Q: What surface does the binder cover on its target, a Nudix hydrolase domain-containing protein from unclassified Candidatus Dependentiae?

The target sequence: MPNLPDKNCRIGVYGVLIKDNRILMVKTQSGDRLVYNFPGGGIEPNESLEDSLVRECQEEIGAIVTVEKLIFFSQKLYTHSNFPGICSFYIYYEINCNGPIDAAKQGAKWFDLNALPLDQMLDADLEFVQFLKQKSTNSSHY

The starting 73-residue minibinder: MKELFNEFLDKIDSGEITTEEEYREAFFELKKKILELLKKKGEVSEESFQDTLDFIEFRYKKFKEKIEKEKKQ

Predicted structure:
Amino acid sequence: MPNLPDKNCRIGVYGVLIKDNRILMVKTQSGDRLVYNFPGGGIEPNESLEDSLVRECQEEIGAIVTVEKLIFFSQKLYTHSNFPGICSFYIYYEINCNGPIDAAKQGAKWFDLNALPLDQMLDADLEFVQFLKQKSTNSSHY
Amino acid sequence: MKELFNEFLDKIDSGEITTEEEYREAFFELKKKILELLKKKGEVSEESFQDTLDFIEFRYKKFKEKIEKEKKQ
Repeated sequence: MPNLPDKNCRIGVYGVLIKDNRILMVKTQSGDRLVYNFPGGGIEPNESLEDSLVRECQEEIGAIVTVEKLIFFSQKLYTHSNFPGICSFYIYYEINCNGPIDAAKQGAKWFDLNALPLDQMLDADLEFVQFLKQKSTNSSHY
Repeated sequence: MKELFNEFLDKIDSGEITTEEEYREAFFELKKKILELLKKKGEVSEESFQDTLDFIEFRYKKFKEKIEKEKKQ
């Protein structure tokens, strides 16, 4: 059996679609909790990050996306209820979509950036949106 | 990308990295390598690259300052 490090750390790649101060999120099961996160998921063997994200968006929101720019990646390694004993690392890309989005697929929902469902989010995603909030106020420098 | 994480995780599994300081230094280097890889792929603007690098370097600097302060105690 191959002794692959991905059995010891899960790398997740997530797409961030922001329009008109709203962000697209999807529902996912984390242990016994139903949470909101972003379209995306764990990378598969022999799959680039971009290919993984394009595949996940097609599967979860029925969208053909382009991967734009890196926004953020985890500054800590996290644990995840669905992957006990495995650390997780999260990478966030801005995405764009030129075609339709199936907003009802996988419970997809637009949230106002000032009214995010913080009590229904994973710790890694909370770190990310805290970063987004700091960036939006960064012109004040504190 | 996986190769960079494999190298990092191997250092942890082998016991090469055993202290928080060693961990944070290796993780800092991993994050920089990840960012450089993404730049080579043309997936990050110069501004976004520099912003991300500054953020990573700032957090590492704060960690090193904290450790140095604790060693002076």

A: Three binder helices lie over a largely hydrophobic patch of strands and loops, including the target's C9, I11, L70, F73, L77 and F89. All structures and outcomes here are computed, not measured.

Q: Each variant is compared with the parent, the best design so far. Is K2I/L9F/T52V likely to strengthen binding?

A: No, it probably weakens it greatly. In the parent, binder K2 has no stable contact, L9 grazes target C9 and T52 rests on target L70. The variant has no reliable pose, so the loss cannot be traced to one edit.

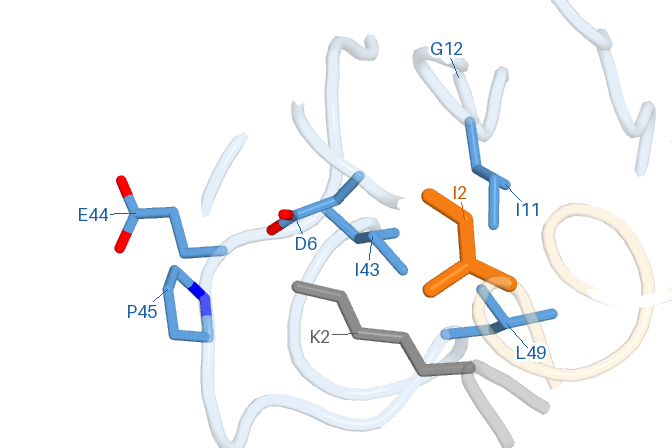
K2I overlaid on the parent's pose near target I11, I43 and L49, with the old side chain gray, the new one orange and target residues blue. These views use one predicted model apiece and draw its polar contacts as dashes; the description keeps to bonds found in a majority of the models.

Q: Would F8L/K31Q/F55E be a stronger or a weaker candidate?

A: Stronger, it seems, and it becomes the parent. Binder Q31, in helix 2, stays against target F73 and hydrogen-bonds to the S74 backbone, where lysine bonded to Q75. Position 8 lets go of target L77, and position 55 keeps only F131, leaving F72 and Q75. Binder R59 gains a salt bridge to target E127. The new polar links may outweigh the lost packing, but no edit can be credited alone.

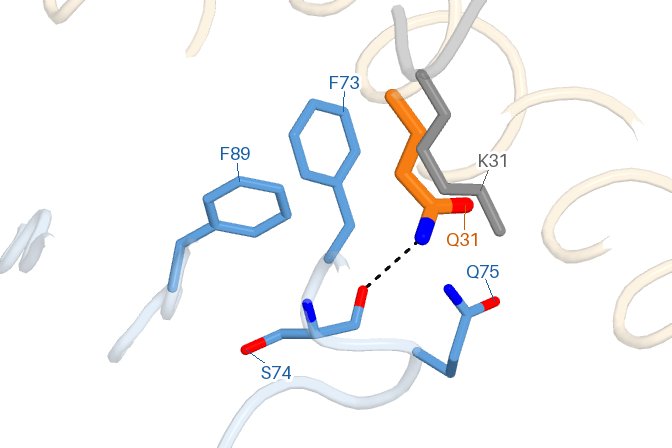
K31Q beside target F73, S74 and Q75.

Q: Which way does S48I shift affinity?

A: Downward; affinity likely drops sharply, and no dependable pose emerges. Binder S48, in helix 3, hydrogen-bonds to the backbone of target L70. Isoleucine has no hydroxyl for that bond, and its bulk may crowd the site.

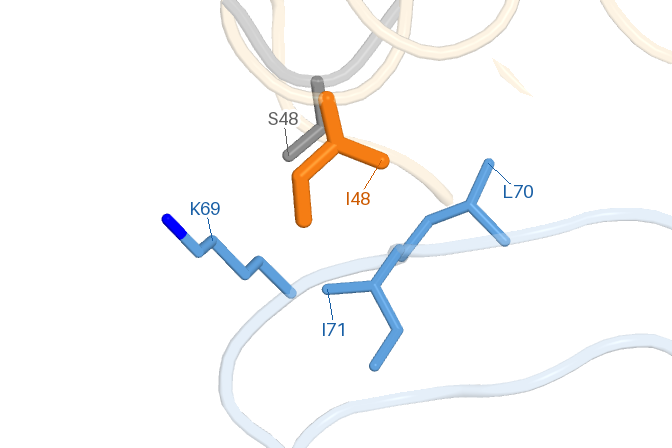
S48I overlaid on the parent's pose, with target K69, L70 and I71.

Q: Evaluate M1K: better binder, worse binder, or equivalent?

A: Worse, by prediction. Either residue at the binder's first position touches target I11, and binder Q31 even gains contact with target F89. A charge may simply suit this greasy spot less than methionine does.

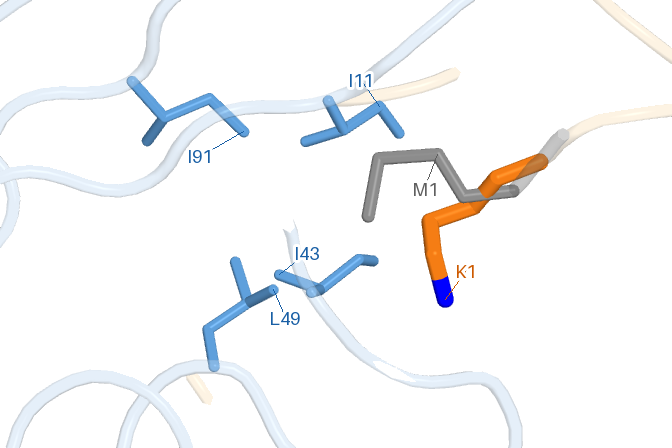
M1K near target I11, L49 and I91.

Q: Would I12V compromise the binder's hold?

A: Yes, likely. Neither side chain at this helix 1 position contacts the target consistently, so the interface offers no explanation. The smaller valine might support the binder's own fold less well.

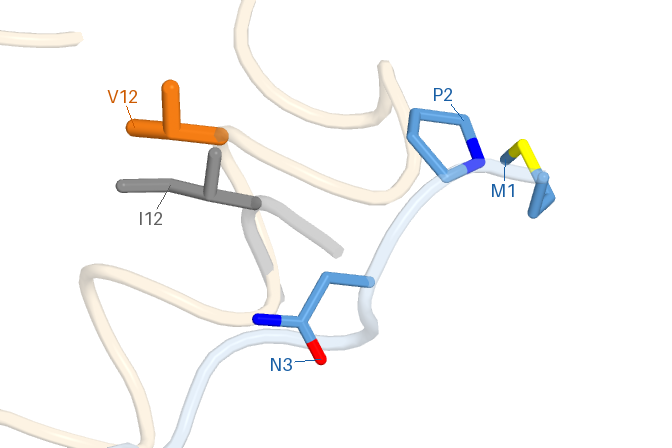
I12V with target M1, P2 and N3.

Q: Should I expect F5K to boost binding?

A: No, expect a steep decline. Binder F5, in helix 1, sits against target C9, I11 and F89, and with lysine the complex cannot be placed confidently. A charge probably cannot stand in for a ring in this hydrophobic cluster.

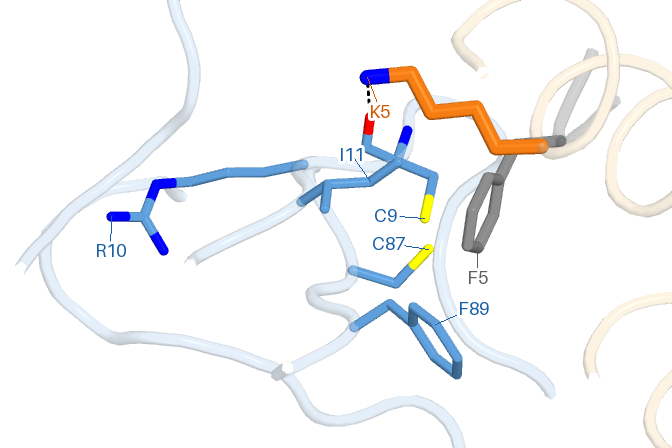
F5K facing target C9, I11 and F89.

Q: Is F27H likely to strengthen binding?

A: No, it probably weakens it. In binder helix 2, histidine keeps the phenylalanine's contacts with target Q75, L77 and F89 and adds K76, while binder N6 gains a hydrogen bond to the target's K7 backbone. Even so, the smaller, more polar ring presumably suits L77 and F89 less well.

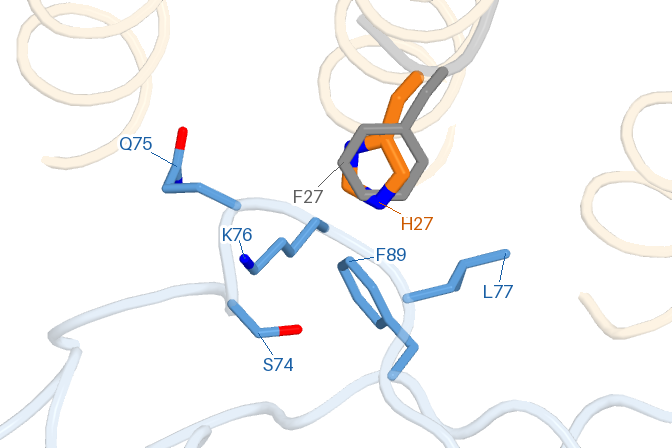
F27H among target Q75, K76, L77 and F89.

Q: Would L9F on its own make a stronger or a weaker candidate?

A: Stronger, it seems, and it is carried forward. Leucine in binder helix 1 only brushes target C9, whereas phenylalanine reaches K7, N8, C9, L77 and C87. The ring appears to fill an open space, outweighing the contact binder I34 loses with target F73.

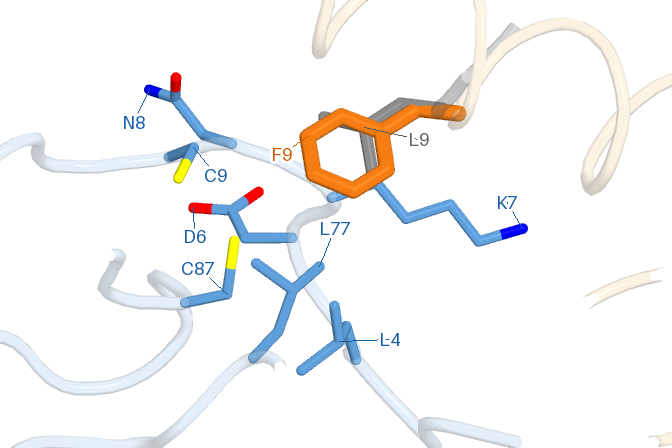
L9F with target K7, N8, C9, L77 and C87.

Q: Predict how K2F/F9V/E43F shifts affinity.

A: Downward, likely by a lot. Binder F2 settles on target I11 and I43, but V9 retains only C87 of the ring's partners. In the binder's loop, F43 loses the glutamate's hydrogen bonds to the backbone of target L49 and E50. Both losses are plausible causes, though the edits are not separated.

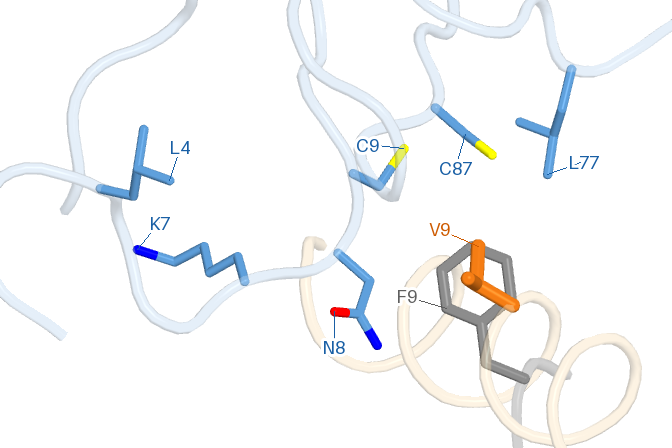
F9V near target C9, L77 and C87.

Q: Is T18V/E20P/F27L better, worse or equivalent?

A: A much worse binder, as modelled. Binder positions 18 and 20 have little or no target contact either way. L27 holds target K76 and L77 but gives up Q75 and F89, and contacts shift elsewhere too. As with histidine, replacing F27 may be costly, although the other edits could contribute.

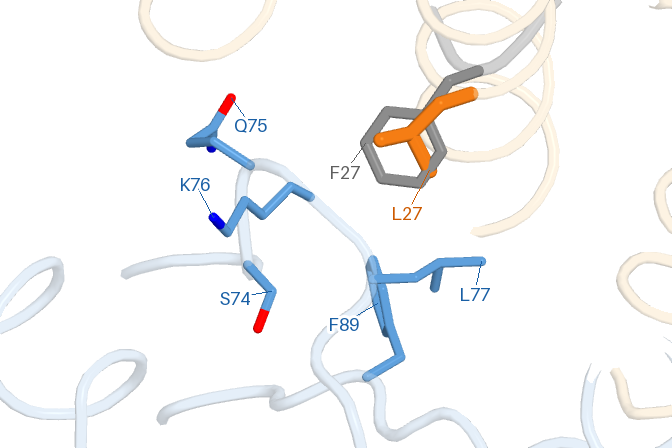
F27L beside target Q75, K76, L77 and F89.

Q: Would Q31S compromise the hold?

A: Yes, likely severely. Serine still touches target F73, but the glutamine's hydrogen bonds to the S74 backbone and Q75 vanish, as does the bridge from binder R59 to target E127. Serine is polar but apparently too short to reach those partners.

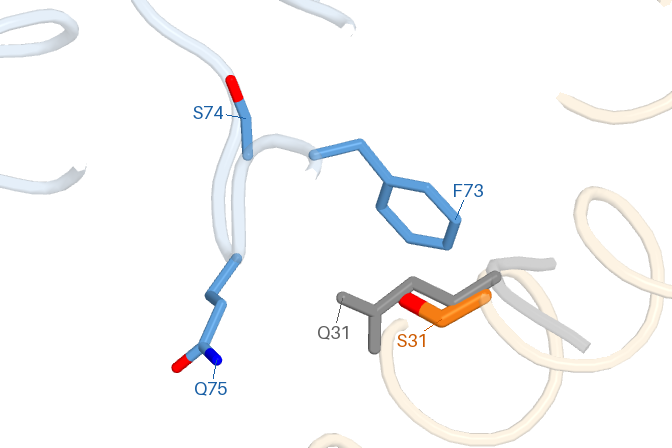
Q31S with target F73, S74 and Q75.

Q: Should I expect a boost from Y23R?

A: No, expect a decline. Binder Y23, in helix 2, only skims target L77, and arginine finds no lasting partner. So small a contact change leaves the cause uncertain.

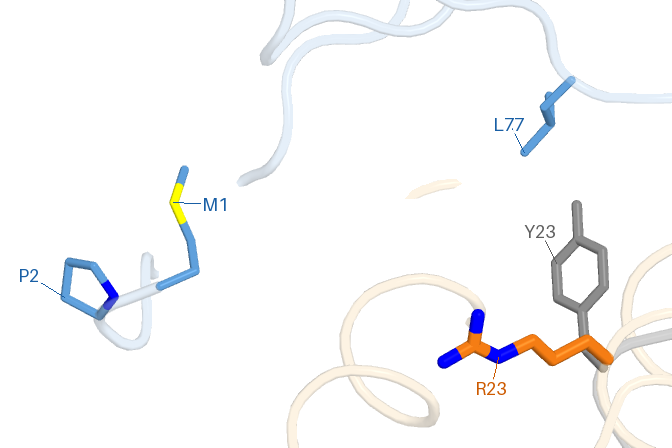
Y23R near target M1, P2 and L77.

Q: Is M1L likely to strengthen binding?

A: No, it probably weakens it greatly. Binder M1 now spans target I11 and I91, while leucine reaches only I11, and a new salt bridge from binder D10 to target K7 does not compensate. Since lysine also fares worse, the site seems to favor a side chain that is long, flexible and uncharged.

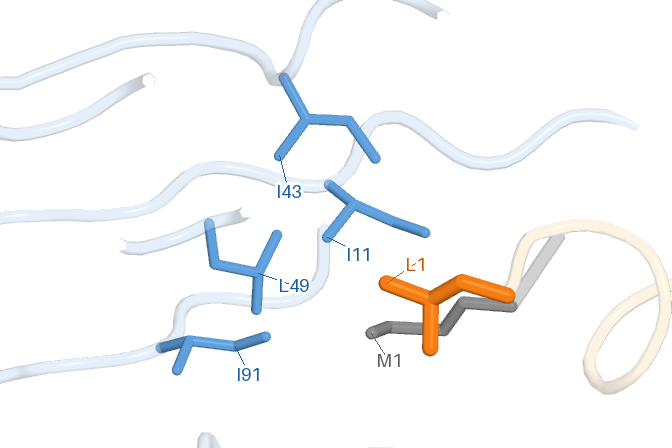
M1L alongside target I11 and I91.

Q: Would S45D be a stronger or a weaker candidate?

A: Stronger, it seems, so it becomes the parent. Serine in the binder loop before helix 3 has no regular partner, while aspartate just reaches target K69. Binder I34 also regains target F73. Opposite charges may help, though no salt bridge is predicted.

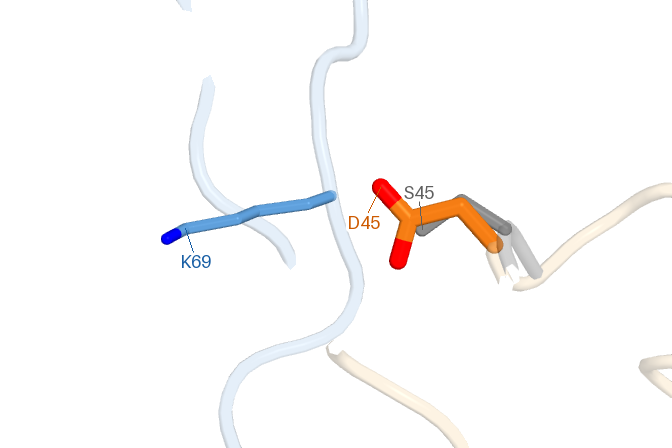
S45D next to target K69.

Q: Which way does T52V alone move affinity?

A: Neither way; affinity is likely about unchanged, and the parent stays. Valine, similar in shape to threonine, keeps target L70 and F73 and adds I71, so the hydroxyl looks dispensable. With L9F also tolerated, K2I becomes the suspect in the first variant, although the parents differ.

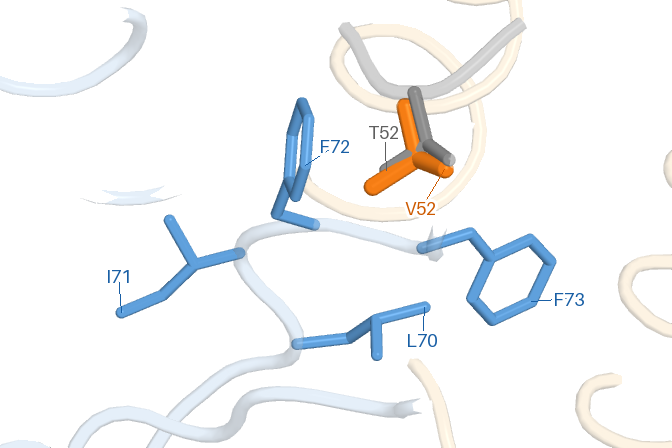
T52V against target L70, I71 and F73.

Q: Evaluate L37Y: better, worse or equivalent?

A: Equivalent, by prediction, and it is not kept. Neither residue at this helix 2 position engages the target, which probably explains the tolerance.

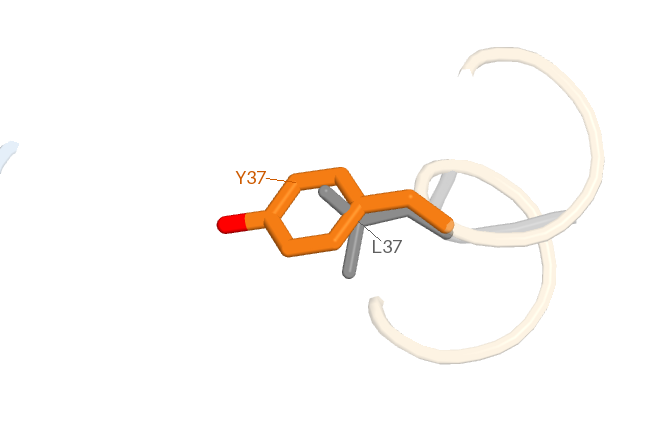
L37Y, with no target residue close enough to draw.

Q: Would D51N compromise the hold?

A: Unlikely; the hold probably stays about the same, and the parent is retained. This helix 3 position has no persistent target contact with either residue, so its charge seems to matter little.

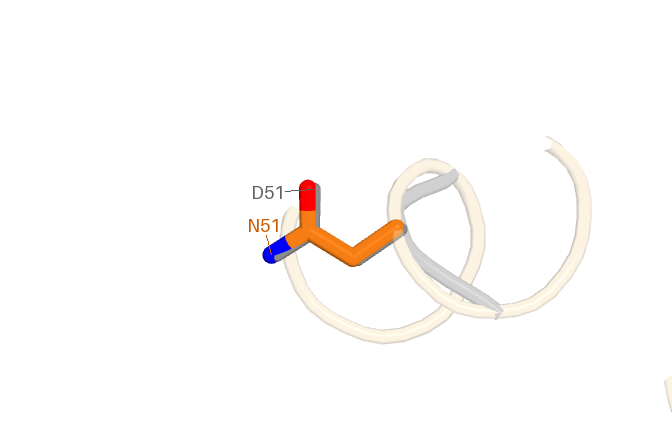
D51N, with no target residue within drawing range.

Q: Should I expect I17M/E43W/E55W to boost binding?

A: No, expect a large decline. Binder position 17 loses target M1, and W43, like F43, lacks the side-chain hydrogen bonds to the backbone of target L49 and E50. W55 adds target F72, but binder I34, L38 and S48 each lose a packing contact. The bulky rings may disturb the fit, though blame cannot be assigned to one edit.

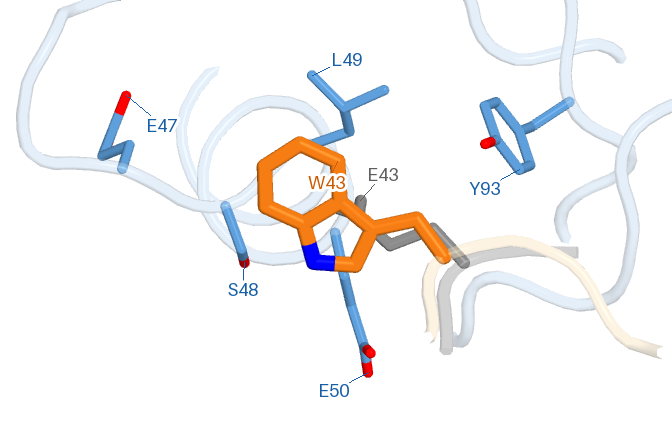
E43W near target S48, L49, E50 and Y93.

Q: Which design is best overall?

A: The one carrying F8L/L9F/K31Q/S45D/F55E. It is predicted to bind far better than the start, with a confidently modelled interface.

Its sequence: MKELFNELFDKIDSGEITTEEEYREAFFELQKKILELLKKKGEVDEESFQDTLDEIEFRYKKFKEKIEKEKKQ

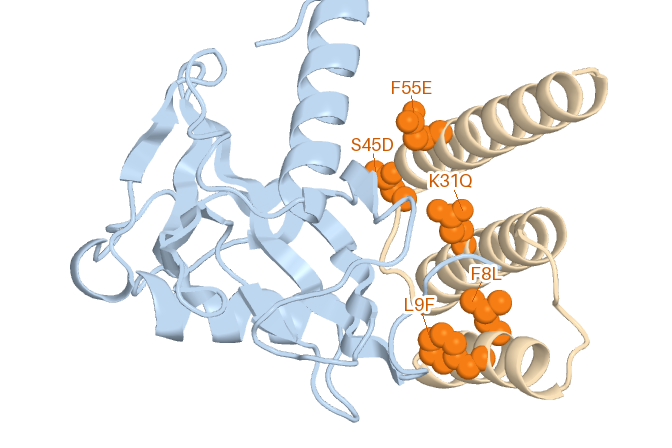
The final complex, with the target pale blue, the binder pale orange and side chains that differ from the start as orange spheres.

Q: What does this target want from a binder?

A: The predictions favor phenylalanines at binder positions 5, 9 and 27, covering target C9, I11, L77, C87 and F89, with methionine at position 1 spanning I11 and I91. Around them, they favor polar groups that reach the target's backbone: binder Q31 to S74, S48 to L70 and, less certainly, E43 to L49 and E50. Aspartate at binder position 45, near target K69, also appears helpful, and binder R59 pairs with target E127.

They argue against putting charge into the hydrophobic patch, shrinking its rings, shortening binder Q31 or replacing the backbone-binding side chains with bulky hydrophobic ones. Binder positions 37, 51 and 52 tolerate the edits tried, but I12 and Y23 suggest that having little target contact does not make a residue safe to change.